The target is phosphohistidine phosphatase from Sphingobacterium.

Target sequence: MDNSKKLYIIRHAKAETIPGINDFDRALTSDGIQQAKQVAAKLSAKLTLDENSMVISSPANRALQTTRIFLDVMGSSSFDIQIEETIYECTYKHMLSIINAIPDHVNHVLLFGHNPTLTDLVEYLTRKAAYLRTSSCAEIRLDGGFTFHMLSGNCADLVQIID

Starting nanobody, numbered sequentially along the chain: EVQLVESGGGLVQPGGSLRLSCAASGRTDNTIIMGWYRQAPGKGRELVAGISVRVGTTGYADSVKGRFTISRDNAKNTLYLQMNSLRPEDTAVYYCAFQVQIPGVPLPDFDEYWGQGTLVTVSS

Folding the sequences together gives this model.
Amino acid sequence: MDNSKKLYIIRHAKAETIPGINDFDRALTSDGIQQAKQVAAKLSAKLTLDENSMVISSPANRALQTTRIFLDVMGSSSFDIQIEETIYECTYKHMLSIINAIPDHVNHVLLFGHNPTLTDLVEYLTRKAAYLRTSSCAEIRLDGGFTFHMLSGNCADLVQIID
Amino acid sequence: EVQLVESGGGLVQPGGSLRLSCAASGRTDNTIIMGWYRQAPGKGRELVAGISVRVGTTGYADSVKGRFTISRDNAKNTLYLQMNSLRPEDTAVYYCAFQVQIPGVPLPDFDEYWGQGTLVTVSS
């Protein structure tokens, strides 16, 4: 029986690069939408969101679109999304401070953001150099005795990359 | 500019007890996490026990839960690890670590400080 807390770190799906469009507003490509659906289906096979889950996303359009696709595929379209404004331009240490504020009752967290910050965070937590491609999901497991409040360097396992 | 000095390691028989101390000096007012790590020969460093200062909670690795107790004495600026019912697999160099918030920056940031380590050997 695995009571370990898990953190799912997800890079937004492939987004368009159209001249004149503000970076913040860039939307997912059709390929990006399809990629996000495929990864979300794999995650849905092993995770069901409940009242002890949290979903945290960057405010950037491409991240929110990715988050909504994941939630739709996982049968959780109405699940609340906690939008953290600063994830759009943050360091992995700031992202860690957001994670450290997660309440003790929460067991599973989906965190949607951007590279290189997400790749840096995975490496800091697990000591595994794991580059995150668009839509990739790093599944990270905390030792069952630890909470998100004390998550820090080299204290978690990289279970797999779902891509 | 934080210095951490561990003490209390040594040789002990299985089933015995040891108490590790980590004396902290310097600017520790903004500490957010304190922890004890250990590194066994040929293995990576692992977190054994931790305190979240902001929340005031403690956590333990499953391998030591019920046997080890982390505590602190703010007056002495010292972190402790009480280790009971020691086993041969607890043999390692034990390190204390403080995560200290950097004030006055636009986004939350921290420094990590480590002690030199203290060897614990559990052998019959």
């Amino acid at each position: 029986m695995d009571n370990s807390k898990k953190l799912y770190i997800i890079r937004h799906a492939k987004a368009e690069t159209i001249p004149g469009i503000n970076d913040f507003d860039r939307a997912l490509t059709s390929d990006g939408i399809q990629q996000a659906k495929q990864v979300a289906a794999k995650l849905s096979a092993k995770l069901t969101l409940d009242e002890n889950s949290m979903v945290i996303s960057s405010p950037a359009n491409r991240a929110l679109q990715t988050t909504r696709i994941f939630l739709d595929v996982m049968g959780s379209s109405s699940f609340d999304i906690q939008i953290e404004e600063t994830i759009y331009e943050c360091t992995y240490k700031h992202m860690l401070s957001i994670i450290n504020a997660i309440p003790d009752h929460v067991n599973h967290v989906l965190l949607f953001g951007h590279n290189p910050t997400l790749t840096d965070l995975v490496e800091y937590l697990t000591r595994k150099a794991a580059y995150l491609r668009t839509s990739s999901c790093a599944e990270i497991r905390l030792d069952g005795g630890f909470t998100f409040h004390m998550l820090s360097g080299n204290c978690a396992d990289l279970v797999q990359i779902i891509d | 500019e934080v210095q951490l000095v561990e003490s209390g390691g040594g040789l002990v028989q299985p089933g015995g007890s040891l108490r590790l101390s980590c004396a902290a000096s310097g600017r520790t007012d903004n500490t957010i996490i304190m922890g004890w790590y250990r590194q066994a020969p040929g293995k990576g460093r692992e977190l054994v026990a931790g305190i979240s200062v902001r929340v005031g909670t403690t956590g333990y690795a499953d391998s030591v839960k019920g046997r080890f107790t982390i505590s602190r004495d703010n007056a002495k600026n010292t972190l402790y690890l009480q280790m009971n019912s020691l086993r041969p697999e607890d043999t390692a160099v034990y390190y204390c670590a403080f995560q200290v918030q950097i004030p006055g920056v636009p986004l939350p940031d921290f420094d990590e400080y480590w002690g030199q380590g203290t060897l614990v050997t559990v052998s019959s």

All structures and binding effects described here came from computational prediction, not from experiments.

The first round swapped V to S at position 55, in the binder's CDR2, where valine rested against target H149. The modelled interaction got much weaker, and no reliable binding pose emerged. Serine probably offered too little nonpolar surface to cover the histidine ring.

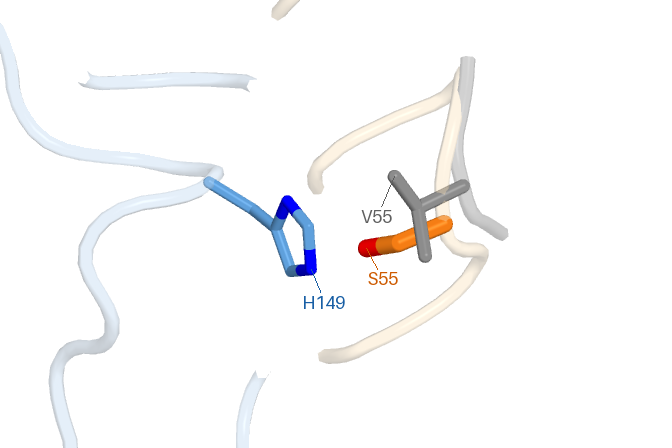
V to S at position 55 beside target H149, with the old side chain gray, the new one orange and the target blue. Throughout, dashed lines are the polar contacts of just the one model drawn; the description keeps to bonds found in a majority of the models.

Round two combined G to R at position 59 with P to L at position 108. In CDR2, G59 grazed target G145, F146 and M150, while P108 in CDR3 lay against target H94 and S97. The pair underperformed badly in silico. The binder could not be placed with confidence, and added bulk at either site might have been responsible.

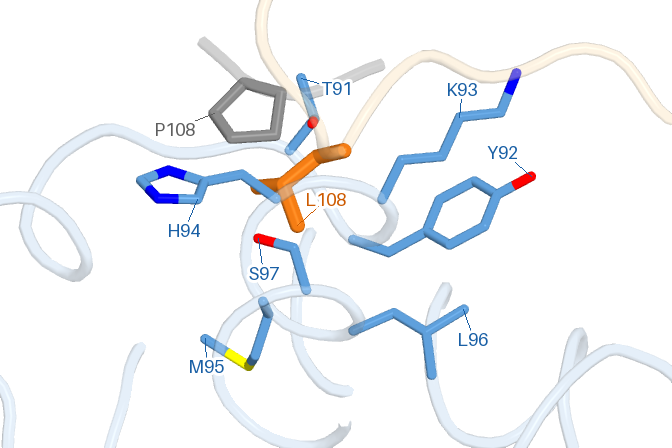
P to L at position 108, overlaid on the parent's pose near target H94 and S97.

Round three tried V to P at position 55 and L to Y at position 107. V55 touched target H149, and L107 in CDR3 touched target T86 and H94. The predicted effect was positive, and this variant became the parent sequence for further swaps. P55 stayed on H149 and Y107 on H94. Binder S52 gained a hydrogen bond to the H149 backbone, and binder Q99 replaced framework Y37 in bonding to target S152. Proline may have stiffened its loop, or tyrosine may have suited the histidine ring, but neither swap was tested alone.

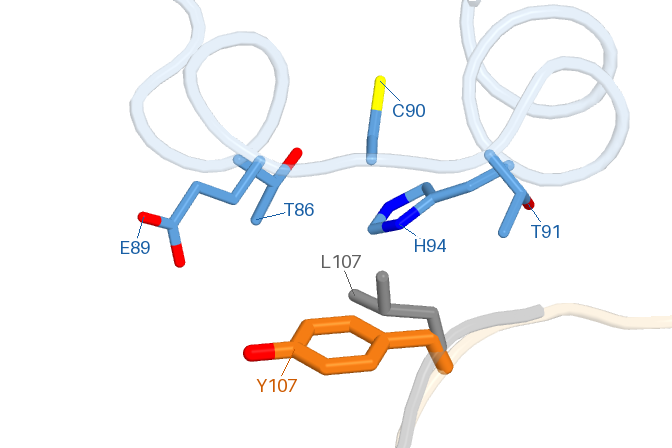
L to Y at position 107, with target T86, C90 and H94.

Round four made three swaps: I to S at position 33, S to W at position 52 and P to L at position 108. I33 in CDR1 contacted target M150, S52 met target H149 and M150, and P108 met target H94 and S97. Together they were expected to reduce affinity sharply. W52 reached target F146 and M150 but lacked serine's hydrogen bond, S33 had no stable partner, and L108 only brushed target K93 and H94. Framework contacts also shifted. The lost packing plausibly outweighed whatever tryptophan added.

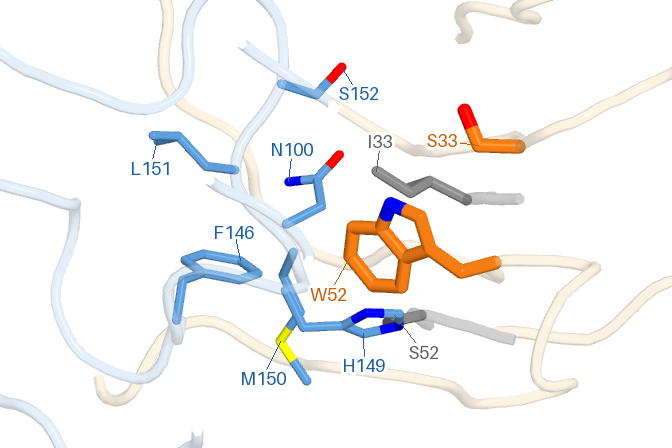
S to W at position 52 and I to S at position 33, near target F146, H149 and M150.

In round five the swaps were I to P at position 33, R to K at position 54 and F to Y at position 110. I33 sat on target M150, and R54 skimmed target H149. F110 in CDR3 nestled against target K93, L96 and Y124, its backbone hydrogen bonded to K93. The predicted effect was strongly negative, with no dependable pose. A distorted CDR1 or a poorly accommodated tyrosine hydroxyl could each have contributed.

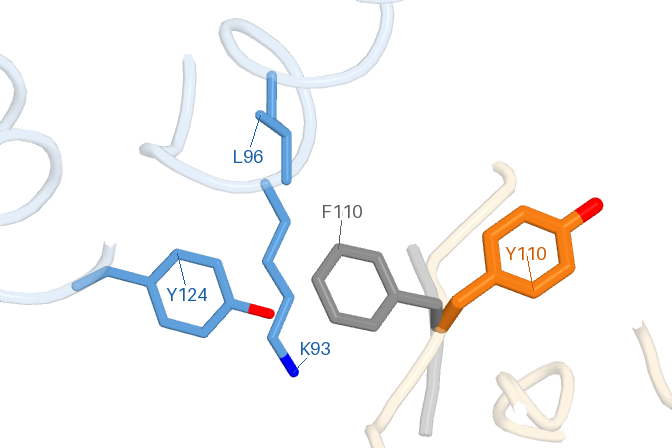
F to Y at position 110, overlaid on the parent's pose among target K93, L96 and Y124.

Round six tested P to L at position 108 alone, replacing the ring that lay on target H94 and S97. This variant fell far below the parent sequence in silico, and its placement was uncertain. Leucine is also nonpolar, so proline's compact shape and restricted backbone were probably what mattered.

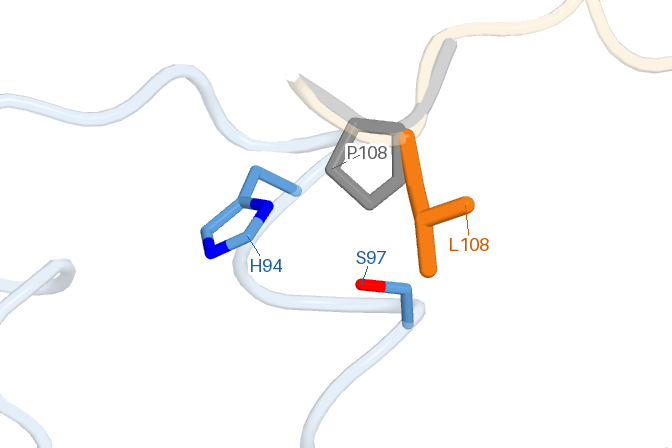
P to L at position 108, with target H94 and S97.

Round seven paired Q to H at position 99 with P to L at position 106, both in CDR3. Q99 hydrogen bonded to target Y124 and S152, whereas P106 had no consistent contact. The modelled interaction got weaker. H99 kept only the bond to S152. Although binder Y107 reached target C90, P108 lost its packing and D109 lost its salt bridge to target K93, suggesting that one or both swaps had shifted the loop.

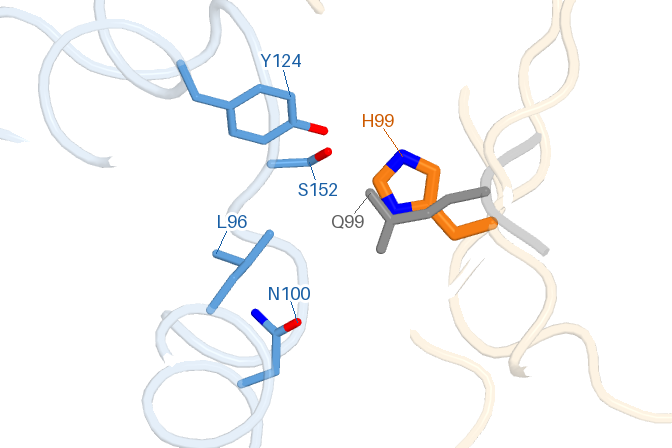
Q to H at position 99, near target Y124 and S152.

Round eight changed D to P at position 109, where aspartate formed that salt bridge with target K93. A large drop in affinity was predicted. P109 only grazed target H94, and binder Y107 and P108 both lost hold of that histidine, with Y107 moving to target S97 and I98. Removing the charge and constraining the backbone probably both hurt.

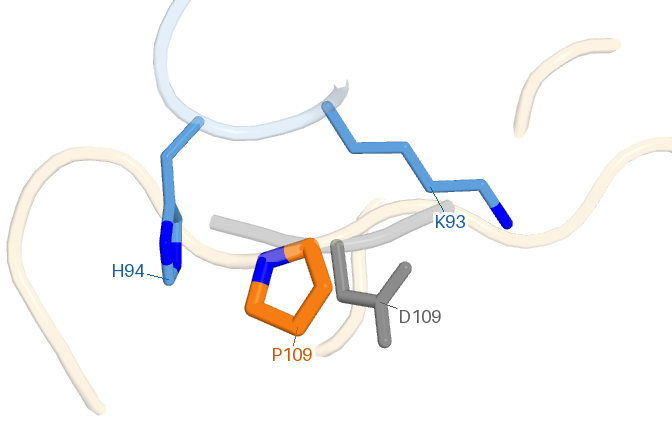
D to P at position 109, with target K93 and H94.

Round nine swapped T to F at position 57, a CDR2 residue in light contact with target D104, T147, H149 and M150. The variant underperformed by a wide margin in silico. F57 settled against D104 and H149, but hydrogen bonds from binder S52 to target H149 and binder Q99 to target Y124 disappeared. A nonpolar ring beside a carboxylate was probably poor compensation.

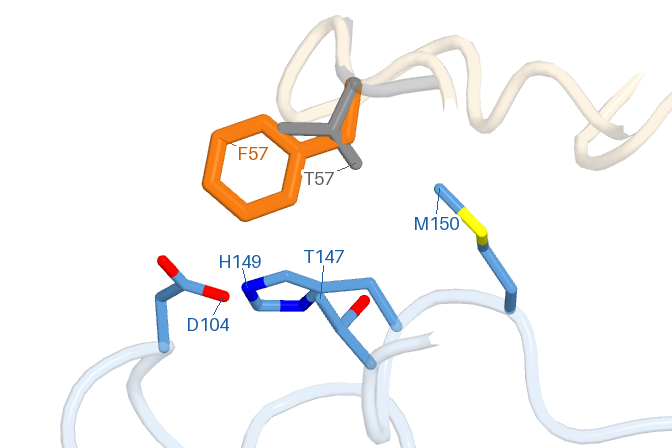
T to F at position 57, among target D104, T147, H149 and M150.

Round ten brought I to Q at position 32, Q to H at position 99 and E to D at position 112. I32 in CDR1 had no lasting contact, Q99 bonded to target Y124 and S152, and E112 in CDR3 both bonded to and leaned on Y124. The combination was expected to enhance affinity and became the parent sequence. Q32 remained unengaged, H99 rested on S152, and D112 kept both interactions with Y124. Elsewhere, binder Y37 and Y107 gained packing, while S52 and Y60 lost hydrogen bonds and P108 left target H94. The shorter acid may have held Y124 with less flexibility, but the contacts did not single out a cause.

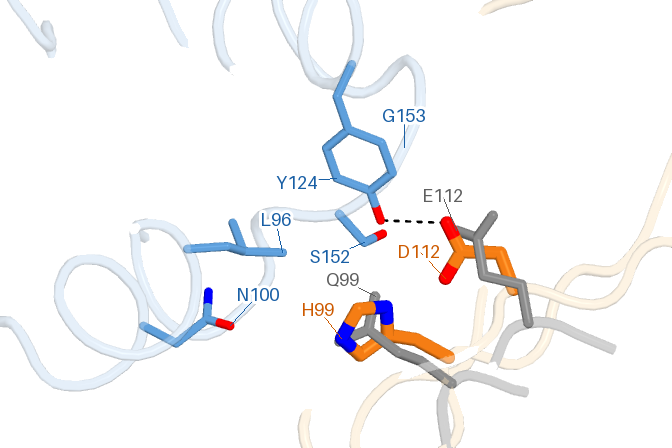
Q to H at position 99 and E to D at position 112, near target Y124, S152 and G153.

Round eleven tried G to S at position 59, where glycine lightly met target G145, F146 and M150. The modelled interaction became far weaker, leaving no trustworthy pose. Apparently even a small side chain crowded this spot or disturbed the backbone.

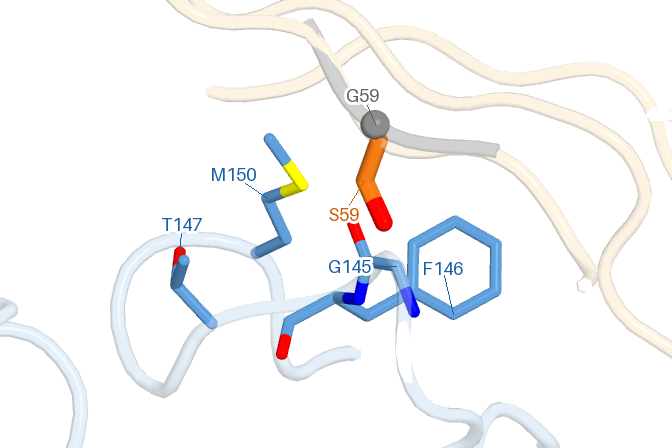
G to S at position 59, overlaid on the parent's pose near target G145, F146 and M150.

Round twelve changed P to T at position 55, against target H149. Predicted affinity was essentially unchanged, and the parent sequence kept proline. T55 preserved the packing and added a hydrogen bond to H149, while framework D62 exchanged its contacts with target D143 for a salt bridge to target R141. Threonine's methyl group may have supplied the surface that serine lacked.

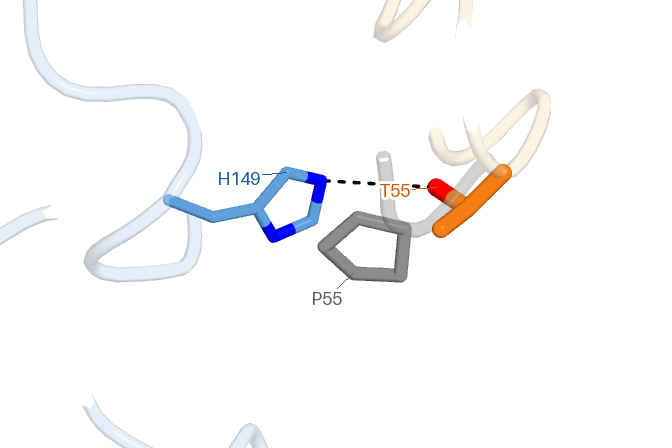
P to T at position 55 beside target H149, with the parent overlaid on the new pose.

Round thirteen combined F to Y at position 110 with D to N at position 112. F110 contacted target K93, L96 and Y124, and D112 hydrogen bonded to Y124. The predicted effect was heavily negative, and no convincing complex formed. Burying a hydroxyl or neutralizing a hydrogen bond acceptor could have been costly, but the two were not separated.

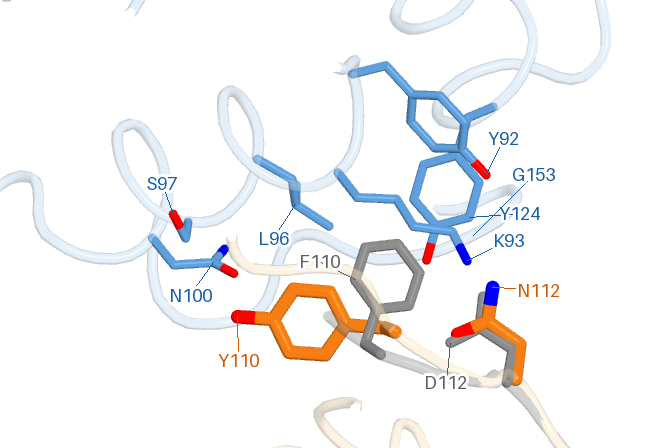
F to Y at position 110 and D to N at position 112, overlaid on the parent's pose near target K93, L96 and Y124.

Round fourteen swapped F to I at position 110, replacing the ring between target K93, L96 and Y124. This was expected to reduce affinity greatly. No reliable pose remained, suggesting that a smaller, branched hydrocarbon could not stand in for the flat aromatic face.

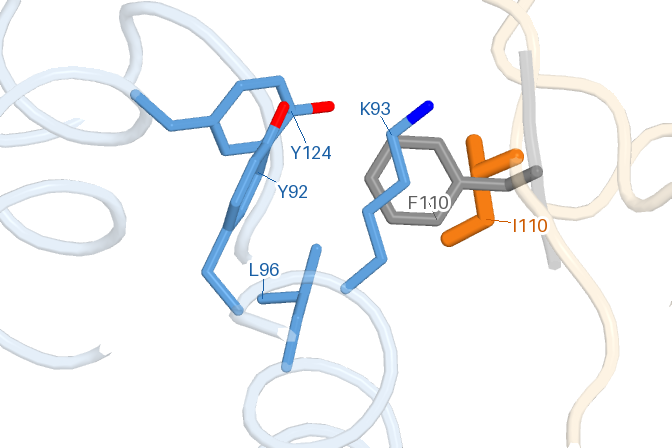
F to I at position 110, with target Y92, K93, L96 and Y124.

Round fifteen introduced P to I at position 55, T to S at position 57 and Y to A at position 107. P55 lay on target H149, T57 brushed target M150, and Y107 covered target T86 and H94. The trio underperformed severely in silico. I55 and S57 kept their predecessors' contacts, and A107 retained only H94. Losing tyrosine's surface or proline's rigidity may have mattered, though the modest contact changes did not explain so large a decline.

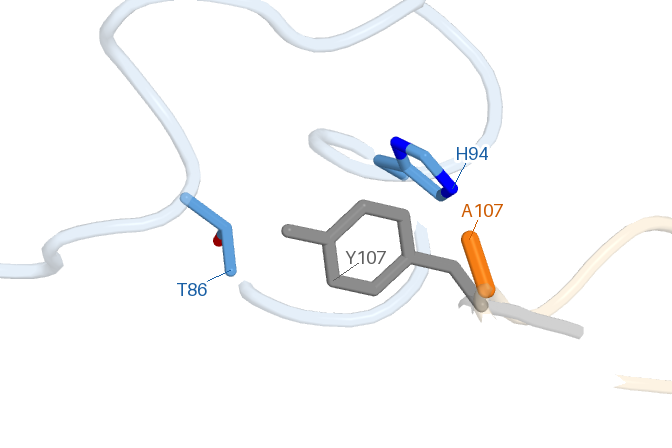
Y to A at position 107, with target T86 and H94.

Round sixteen changed G to N at position 56, a CDR2 residue with no persistent target contact. The variant outperformed the parent sequence in silico and replaced it. N56 found no steady partner either, but binder P108 gained packing on target H94 and S97 as Y107 left target T86. The benefit was presumably indirect, perhaps through the shape of the CDR2 turn.

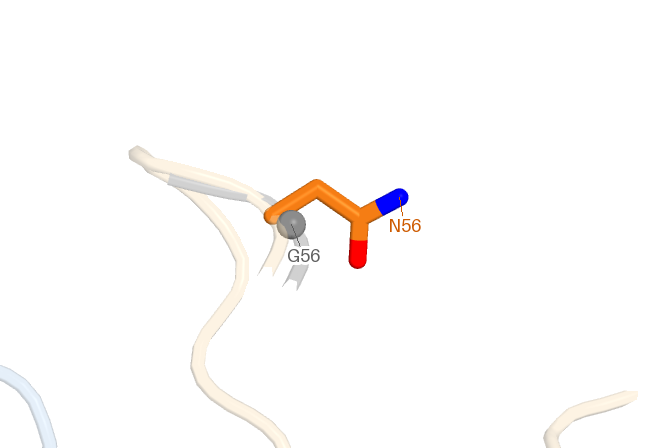
G to N at position 56, with no target residue close enough to draw.

Round seventeen tested G to R at position 59 alone, where glycine still skimmed target G145, F146 and M150. The modelled interaction weakened drastically, and the binder had no well-defined placement. As with serine, the likely problem was a side chain where only glycine fitted.

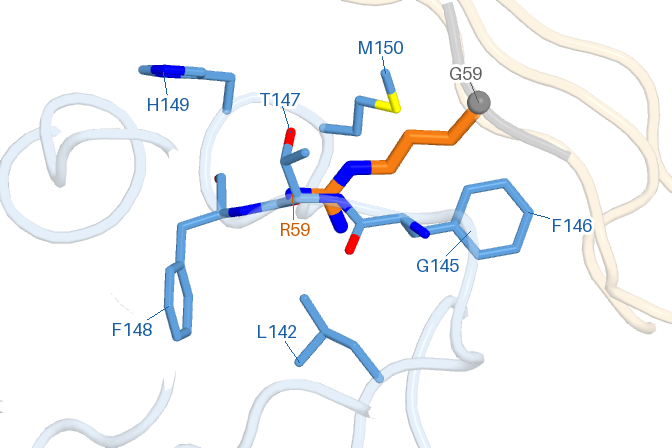
G to R at position 59, overlaid on the parent's pose near target G145, F146 and M150.

The best design came from round sixteen and far outperformed the starting nanobody in silico. It carried Q32, P55, N56, H99, Y107 and D112.

Final sequence: EVQLVESGGGLVQPGGSLRLSCAASGRTDNTQIMGWYRQAPGKGRELVAGISVRPNTTGYADSVKGRFTISRDNAKNTLYLQMNSLRPEDTAVYYCAFHVQIPGVPYPDFDDYWGQGTLVTVSS

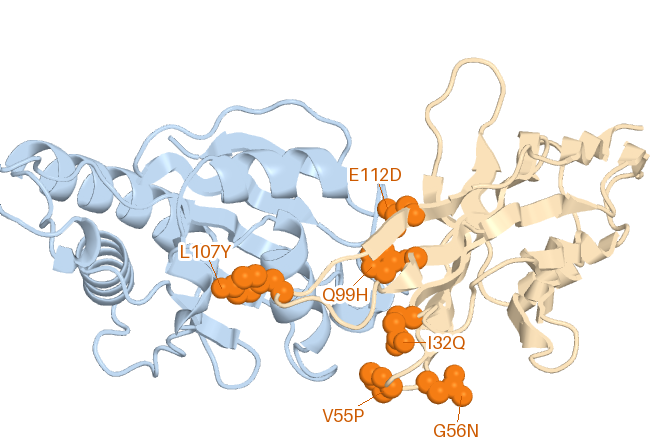
The final complex, with the target pale blue, the binder pale orange and the changed side chains as orange spheres.

Overall, the predictions favored a binder that held two neighboring surfaces. On the target's helices, CDR3 placed Y107 on H94, P108 on H94 and S97, an acidic D109 opposite K93, and an aromatic F110 among K93, L96 and Y124. Binder H99 and D112 both hydrogen bonded to target Y124 in the final model.

On the target stretch from D143 to C155, the favored design kept nonpolar I33 against target M150, with a small S52 and proline or threonine at position 55 against target H149. The framework contributed too, with L47 and A61 on target F146, and Y37, R45 and D62 hydrogen bonding to target G153, N154 and D143, respectively.

The predictions argued against replacing binder G59, P108, D109 or F110, shrinking position 55 to serine, or putting a bulky ring at position 57. They favored keeping those anchors intact while adjusting the loop residues around them.